A binder for this site on a histidine kinase faces a mixed chemical problem. The target's helices present leucine, isoleucine and methionine side chains among charged glutamates, arginines and lysine. Covering the greasy groups is generally favorable, but stripping water from a charge is costly unless it finds a partner.

Target sequence: MTQHWRIFLARLAPPGAILDFSAAEFALEVAINLRYCLNLVRPTPECIALADLVLMRARNYGEARMGHKPQLFAEAENALAKATRLLEIELEYCAKQNMKGSCEQAA

Starting nanobody (VHH): EVQLVESGGGLVQPGRSLTLSCAASGFTVSTYIMGWYRQAPGKQRELVAAILFGNTDYADSVKGRFTISRDNAKNSIYLQMNSLRPEDTALYYCAAEGLGPSLEAYWGQGTQVTVSS

In silico complex, binder last:
Amino acid sequence: MTQHWRIFLARLAPPGAILDFSAAEFALEVAINLRYCLNLVRPTPECIALADLVLMRARNYGEARMGHKPQLFAEAENALAKATRLLEIELEYCAKQNMKGSCEQAA
Amino acid sequence: EVQLVESGGGLVQPGRSLTLSCAASGFTVSTYIMGWYRQAPGKQRELVAAILFGNTDYADSVKGRFTISRDNAKNSIYLQMNSLRPEDTALYYCAAEGLGPSLEAYWGQGTQVTVSS
């Protein structure tokens, strides 16, 4: 089964494309999808803090892509990718702990 | 005043080990993305290892050989470098990256690691 949060996180830092929407629209889409991912795993406080970091970095990325600051685009993209990778690691940890601590077998 | 002070570098033979230390002041290491970076002559600075909360990540070239760790009581991070190779020769930097919306980072002066016969 494909994990939805892995697919979403892979899309947060697309290579090199200039996107034609506002930084606010990008940040809202990121926030909606982060809430969905967090609901899948019963997140730790660390996981929530990493999700907040990803959202902040997504705002910076959106502003760099829309703005007149192409010199900041690579920096913002790398920062978002780093935060996203750290969140992915914590989400896997949270998912494993949920399986050990809560056996929700019946849907 | 933020300071990062690296130590532990030196000249070692291939296959040997070193431990780098980075003592931080002016901030709490547990609330920053802490990392080790390295720069070899004529090359760009690259991330070697990063730590935030209980999460660690490594460059592919050092996985299984290097271990980053954090000691919150001493406000310090460490890099255990095992099975050193000549290509690990570089100036190693400690860095701290804030969790806020800015991209600010703080850097130490670096400590030289030289792996040679």

All structures and outcomes here are computed predictions that no experiment has checked. Each candidate is compared with the reference, the best design so far. Numbering is sequential along each chain, not an antibody scheme.

## Candidate 1

In the binder's CDR2 loop, Asn55 lies against target Ile89 and hydrogen-bonds to Glu90. Would the nanobody bind better or worse after Asn55Pro?

Prediction: Worse, apparently. No reliable pose emerges. Proline restricts the backbone and may distort the loop.

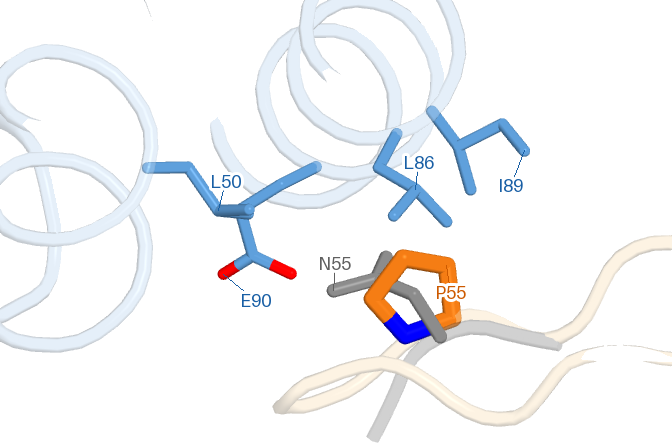
Asn55Pro overlaid on the reference pose, with the old side chain gray, the new one orange, and target Leu50, Leu86, Ile89 and Glu90 blue. Throughout, dashed lines are the polar contacts of just the one model drawn; the text goes by what most predictions agree on, which may be fewer bonds.

## Candidate 2

Binder Asp57, also in CDR2, forms a salt bridge with target Arg85. Would Asp57Glu hurt the binder's grip?

Prediction: Yes, it would weaken binding. The new contacts are uncertain, but since glutamate keeps the charge, its extra length is the likely problem.

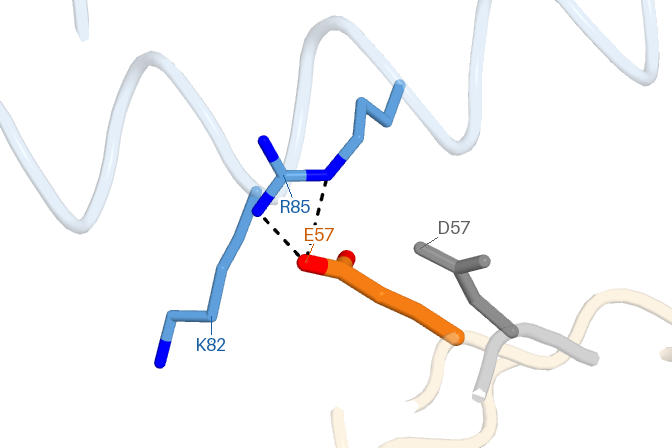
Asp57Glu beside target Lys82 and Arg85.

## Candidate 3

Phe53 in CDR2 rests on target Glu46, Ala49 and Leu50. Would swapping the reference for the Phe53Gln variant improve our hit?

Prediction: No, a setback. The binder cannot be placed with confidence. A polar amide probably covers the alanine and leucine less well than an aromatic ring.

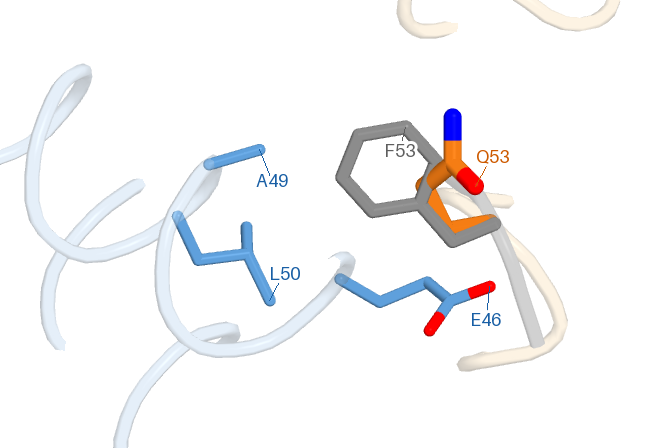
Phe53Gln overlaid on the reference pose, near target Glu46, Ala49 and Leu50.

## Candidate 4

Phe53Asp replaces the same ring with a short acid. Is this variant worse at binding than the reference?

Prediction: Yes, it is worse. Its pose is unresolved, but aspartate would offer little nonpolar surface and could repel target Glu46.

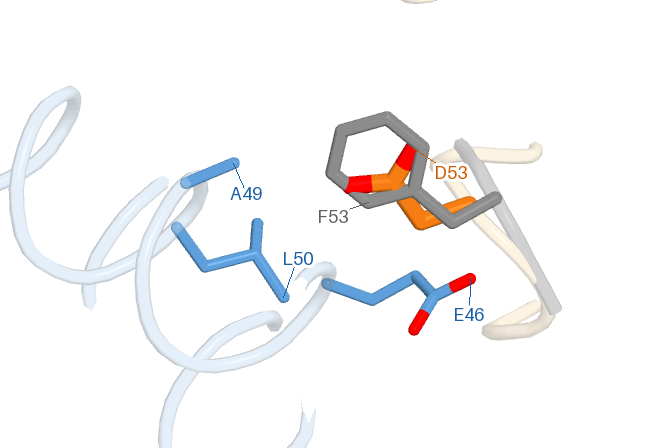
Phe53Asp overlaid on the reference pose, near target Glu46, Ala49 and Leu50.

## Candidate 5

Phe53Arg puts a positive charge where the ring meets target Glu46. Would binding be better or worse?

Prediction: Worse, with no dependable pose. Any attraction to the glutamate apparently fails to repay the lost hydrophobic packing.

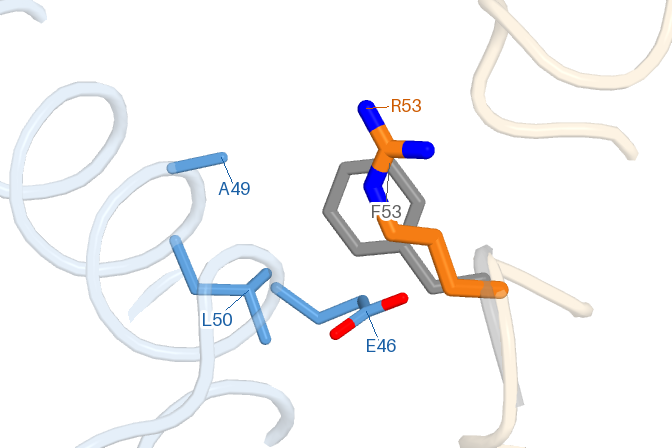
Phe53Arg overlaid on the reference pose, near target Glu46, Ala49 and Leu50.

## Candidate 6

In the binder's CDR3 loop, Gly100 only grazes target Met56 and Arg57. Would Gly100Ile hurt the grip?

Prediction: Yes, it would loosen it. The geometry is uncertain, though a branched side chain may crowd the helix or prevent a bend that glycine allows.

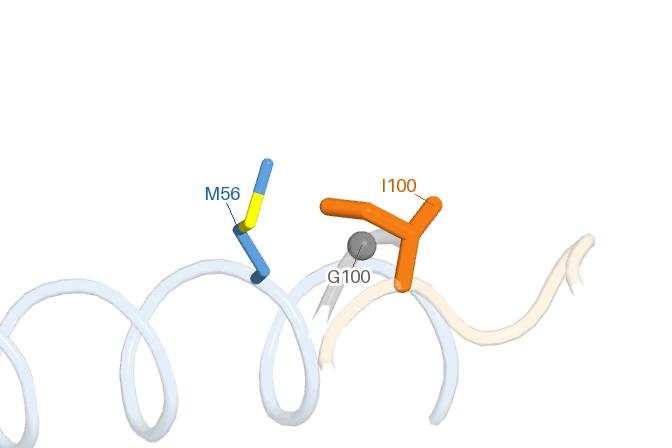
Gly100Ile overlaid on the reference pose, near target Met56.

## Candidate 7

Leu99 in CDR3 sits against target Leu53. Would adopting Leu99Tyr improve our hit?

Prediction: No, a step back. No trustworthy contacts emerge, but tyrosine may be too bulky or polar for this leucine pairing.

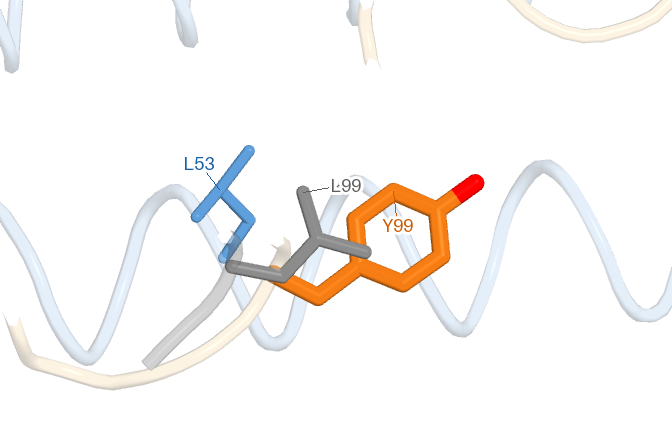
Leu99Tyr beside target Leu53.

## Candidate 8

Phe53Leu shrinks the binder side chain covering target Glu46, Ala49 and Leu50, while Leu99Ser shrinks the one on target Leu53. Is this variant a worse binder than the reference?

Prediction: Yes, and its placement is unclear. Lost hydrophobic surface at either position could be responsible. The starting design remains the reference.

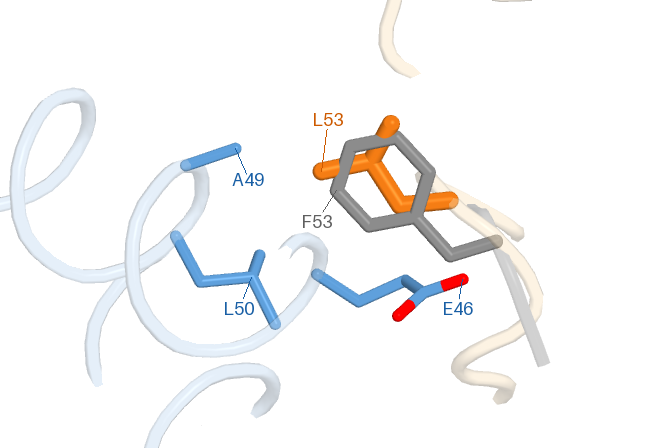
Phe53Leu beside target Glu46, Ala49 and Leu50.

## Candidate 9

Binder Gly54 has no steady partner, Asn55 meets target Ile89 and Glu90, Pro101 meets target Met56 and Asn60, and Leu103 meets target Glu75. Would binding be better or worse after Gly54Arg, Asn55Val, Pro101Val and Leu103Asp together?

Prediction: Better, and all four enter the reference. Arg54 forms salt bridges with target Glu46 and Glu90 and leans on Tyr93. Val55 gives up the hydrogen bond but adds contact with target Leu86. Val101 touches target Met56 and Asn60, keeping the backbone hydrogen bond to the latter, while Asp103 meets target Ala79. The new charge pairing and packing in CDR2 plausibly help, but this candidate isolates no single replacement.

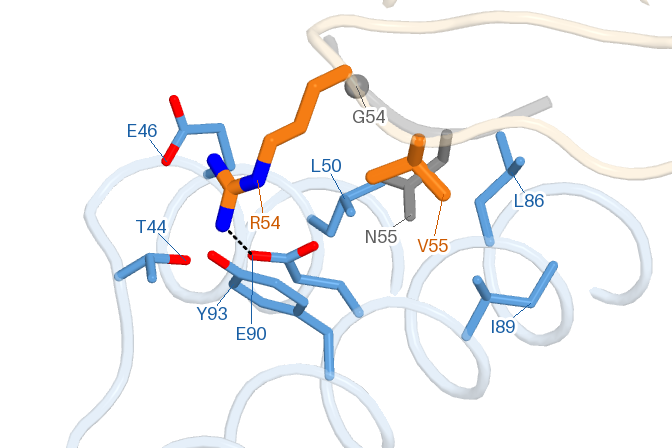
Asn55Val and Gly54Arg among target Glu46, Leu86, Ile89, Glu90 and Tyr93.

## Candidate 10

Binder Val55 now nestles against target Leu86, Ile89 and Glu90. Would reverting it with Val55Asn hurt the grip?

Prediction: Yes, it would weaken binding greatly. Although no reliable pose emerges, the result suggests that in this loop a nonpolar side chain suits the leucine and isoleucine better than an amide.

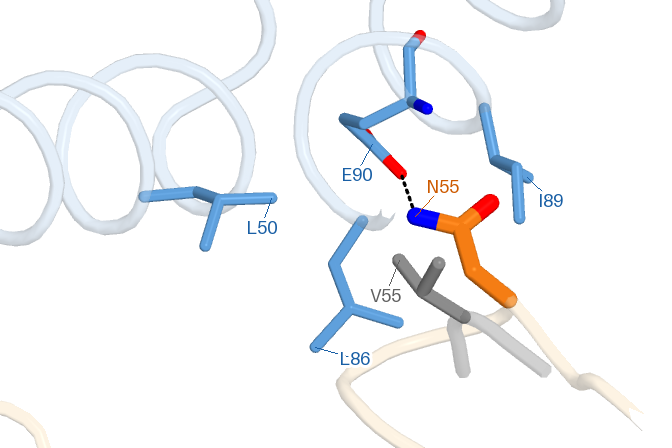
Val55Asn beside target Leu50, Leu86, Ile89 and Glu90.

## Candidate 11

Binder Thr56 brushes target Ile89, and Val101 contacts target Met56 and Asn60. Would Thr56Met with Val101Tyr improve our hit?

Prediction: No, it is a lateral change, and the reference stays. The new methionine still only brushes Ile89. Tyr101 lies against target Arg59 and Asn60 and hydrogen-bonds to Glu63, but gives up target Met56 and the backbone bond to Asn60. Binder Leu52 and Leu99 also lose contact with target Leu86 and Leu53, respectively. Gains and losses may cancel.

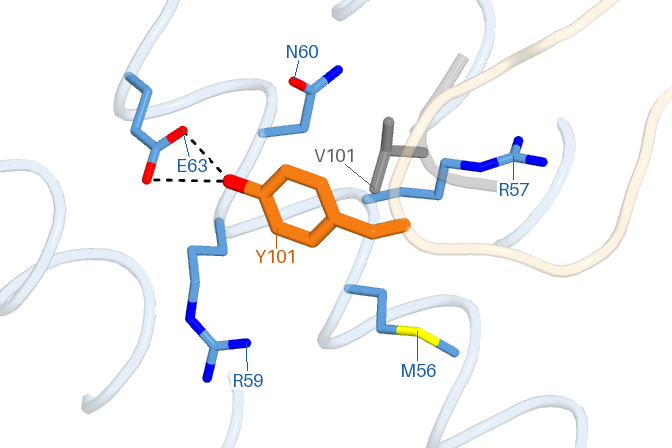
Val101Tyr beside target Met56, Arg57, Arg59, Asn60 and Glu63.

## Candidate 12

Binder Asp57 pairs with target Arg85 and also touches Ile89. Is the Asp57Lys variant worse at binding than the reference?

Prediction: Yes, far worse, with no settled pose. Reversing the charge probably turns attraction to Arg85 into repulsion.

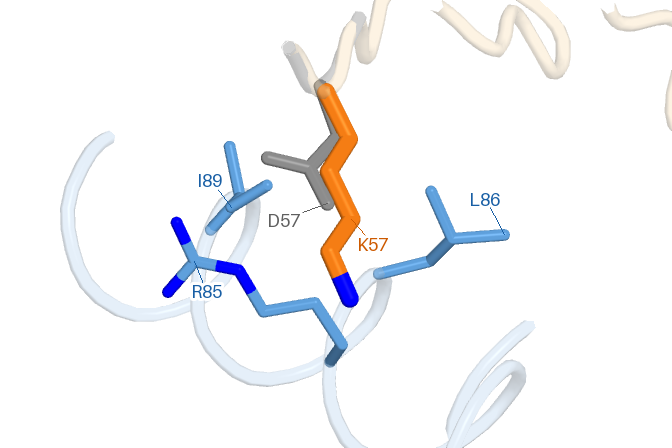
Asp57Lys overlaid on the reference pose, near target Arg85, Leu86 and Ile89.

## Candidate 13

Binder Val101 rests on target Met56 and Asn60, with its backbone bonded to the latter. Would binding be better or worse after Val101Pro?

Prediction: Better, so proline returns to the reference. The contacts are unchanged and do not explain the gain. Proline may hold CDR3 nearer its bound shape.

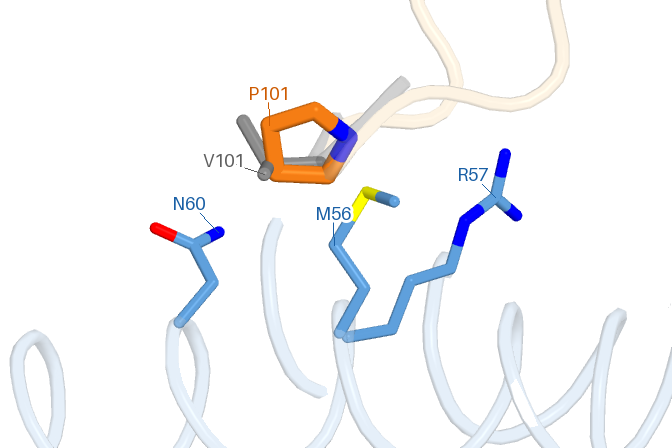
Val101Pro beside target Met56, Arg57 and Asn60.

## Candidate 14

Binder Val55 contacts target Leu86, Ile89 and Glu90, while its neighbor Thr56 skims Ile89. Would Val55Ala with Thr56Ile hurt the grip?

Prediction: No, it would improve it, and both are carried forward. Ala55 keeps Leu86 and Ile89 but leaves Glu90, and Ile56 still hardly reaches Ile89. These contacts offer no clear explanation, and either replacement could be responsible.

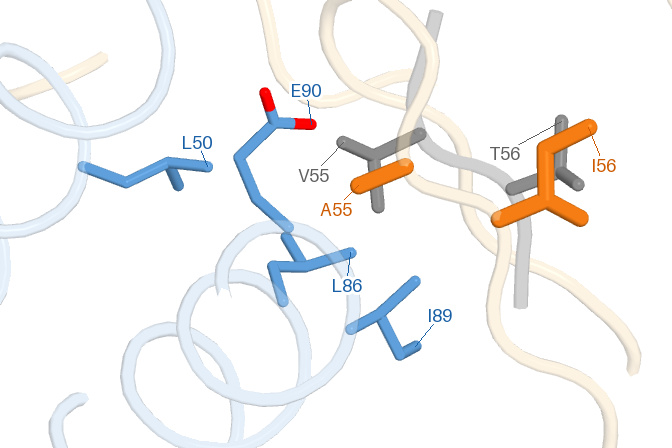
Val55Ala and Thr56Ile beside target Leu50, Leu86, Ile89 and Glu90.

## Candidate 15

Binder Asp103 now touches target Ala79 and forms a salt bridge with Lys82. Would switching to the Asp103Leu variant improve our hit?

Prediction: Yes, an improvement, and it becomes the reference. Leu103 spreads across target Arg57, Glu75 and Ala79. Binder Ile33 gains contact with target Leu53 and Lys82, and binder Leu47 with Lys82, although binder Ser102 loses its backbone hydrogen bond to target Arg57. Broader packing seems to outweigh that bond and the lost salt bridge.

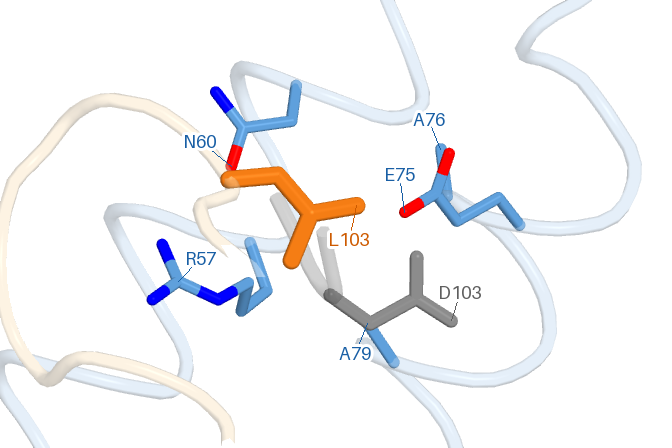
Asp103Leu with the old binder overlaid on the new pose, near target Arg57, Asn60, Glu75, Ala76 and Ala79.

## Candidate 16

Binder Ala50 touches target Lys82, and Phe53 covers target Glu46, Ala49 and Leu50. Binder Ala55 meets target Leu86 and Ile89, and the Gly100 backbone bonds to target Arg57. Is a variant combining Ala50Phe, Phe53Gln, Ala55Val and Gly100His worse at binding than the reference?

Prediction: Yes, much worse, and none is kept. The pose is uncertain and the blame cannot be divided, though Phe53Gln is unfavorable alone in candidate 3, and added bulk at binder positions 50 and 100 could crowd the interface.

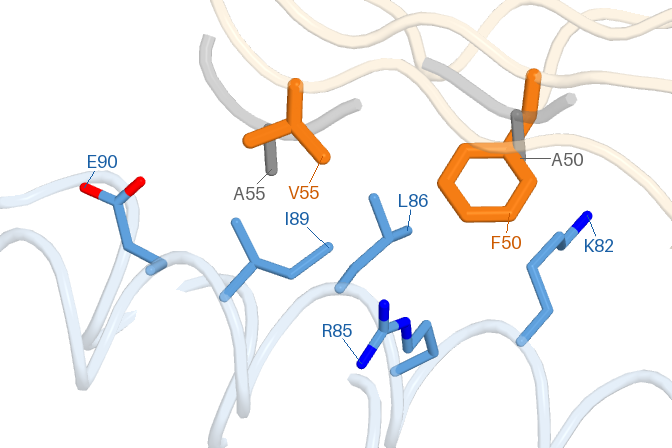
Ala55Val and Ala50Phe beside target Lys82, Arg85, Leu86, Ile89 and Glu90.

## What this target wants

Candidate 15 is the best overall, with a confidently modelled interface and far better predicted binding than the start. It differs from the start only by Gly54Arg, Asn55Ala and Thr56Ile.

Final sequence: EVQLVESGGGLVQPGRSLTLSCAASGFTVSTYIMGWYRQAPGKQRELVAAILFRAIDYADSVKGRFTISRDNAKNSIYLQMNSLRPEDTALYYCAAEGLGPSLEAYWGQGTQVTVSS

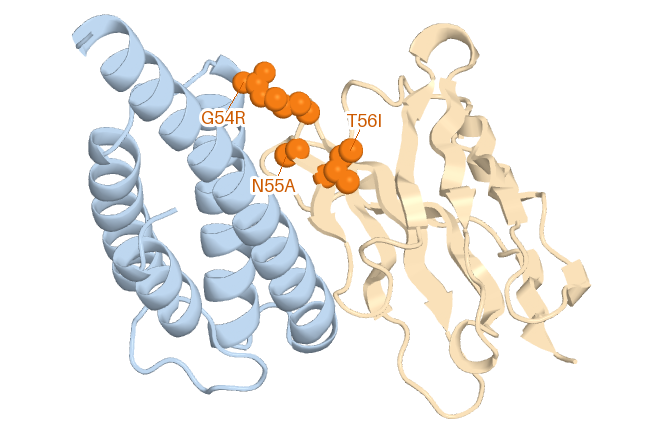
The final complex, with the target pale blue, the binder pale orange and side chains that differ from the start as orange spheres.

The predictions favor nonpolar cover for the helices, combined with well-placed charges. In CDR2, that means Leu52 and Phe53 over target Leu50, and a small nonpolar residue at 55 against target Leu86 and Ile89, best as alanine alongside Ile56. The short acid Asp57 suits target Arg85. Arg54 pairs with target Glu46 and Glu90, though it is never tested alone.

In CDR3, the predictions favor leucines at 99 and 103, glycine at 100 and proline at 101. Binder Glu97 pairs with target Arg57 and Lys82, and binder Ile33, Tyr37, Leu47 and Ala50 surround that lysine, although their individual contributions are untested.

The predictions argue against polar or charged residues at binder position 53, proline or asparagine at 55, a longer or positive side chain at 57, tyrosine at 99, bulk at 100 and aspartate at 103.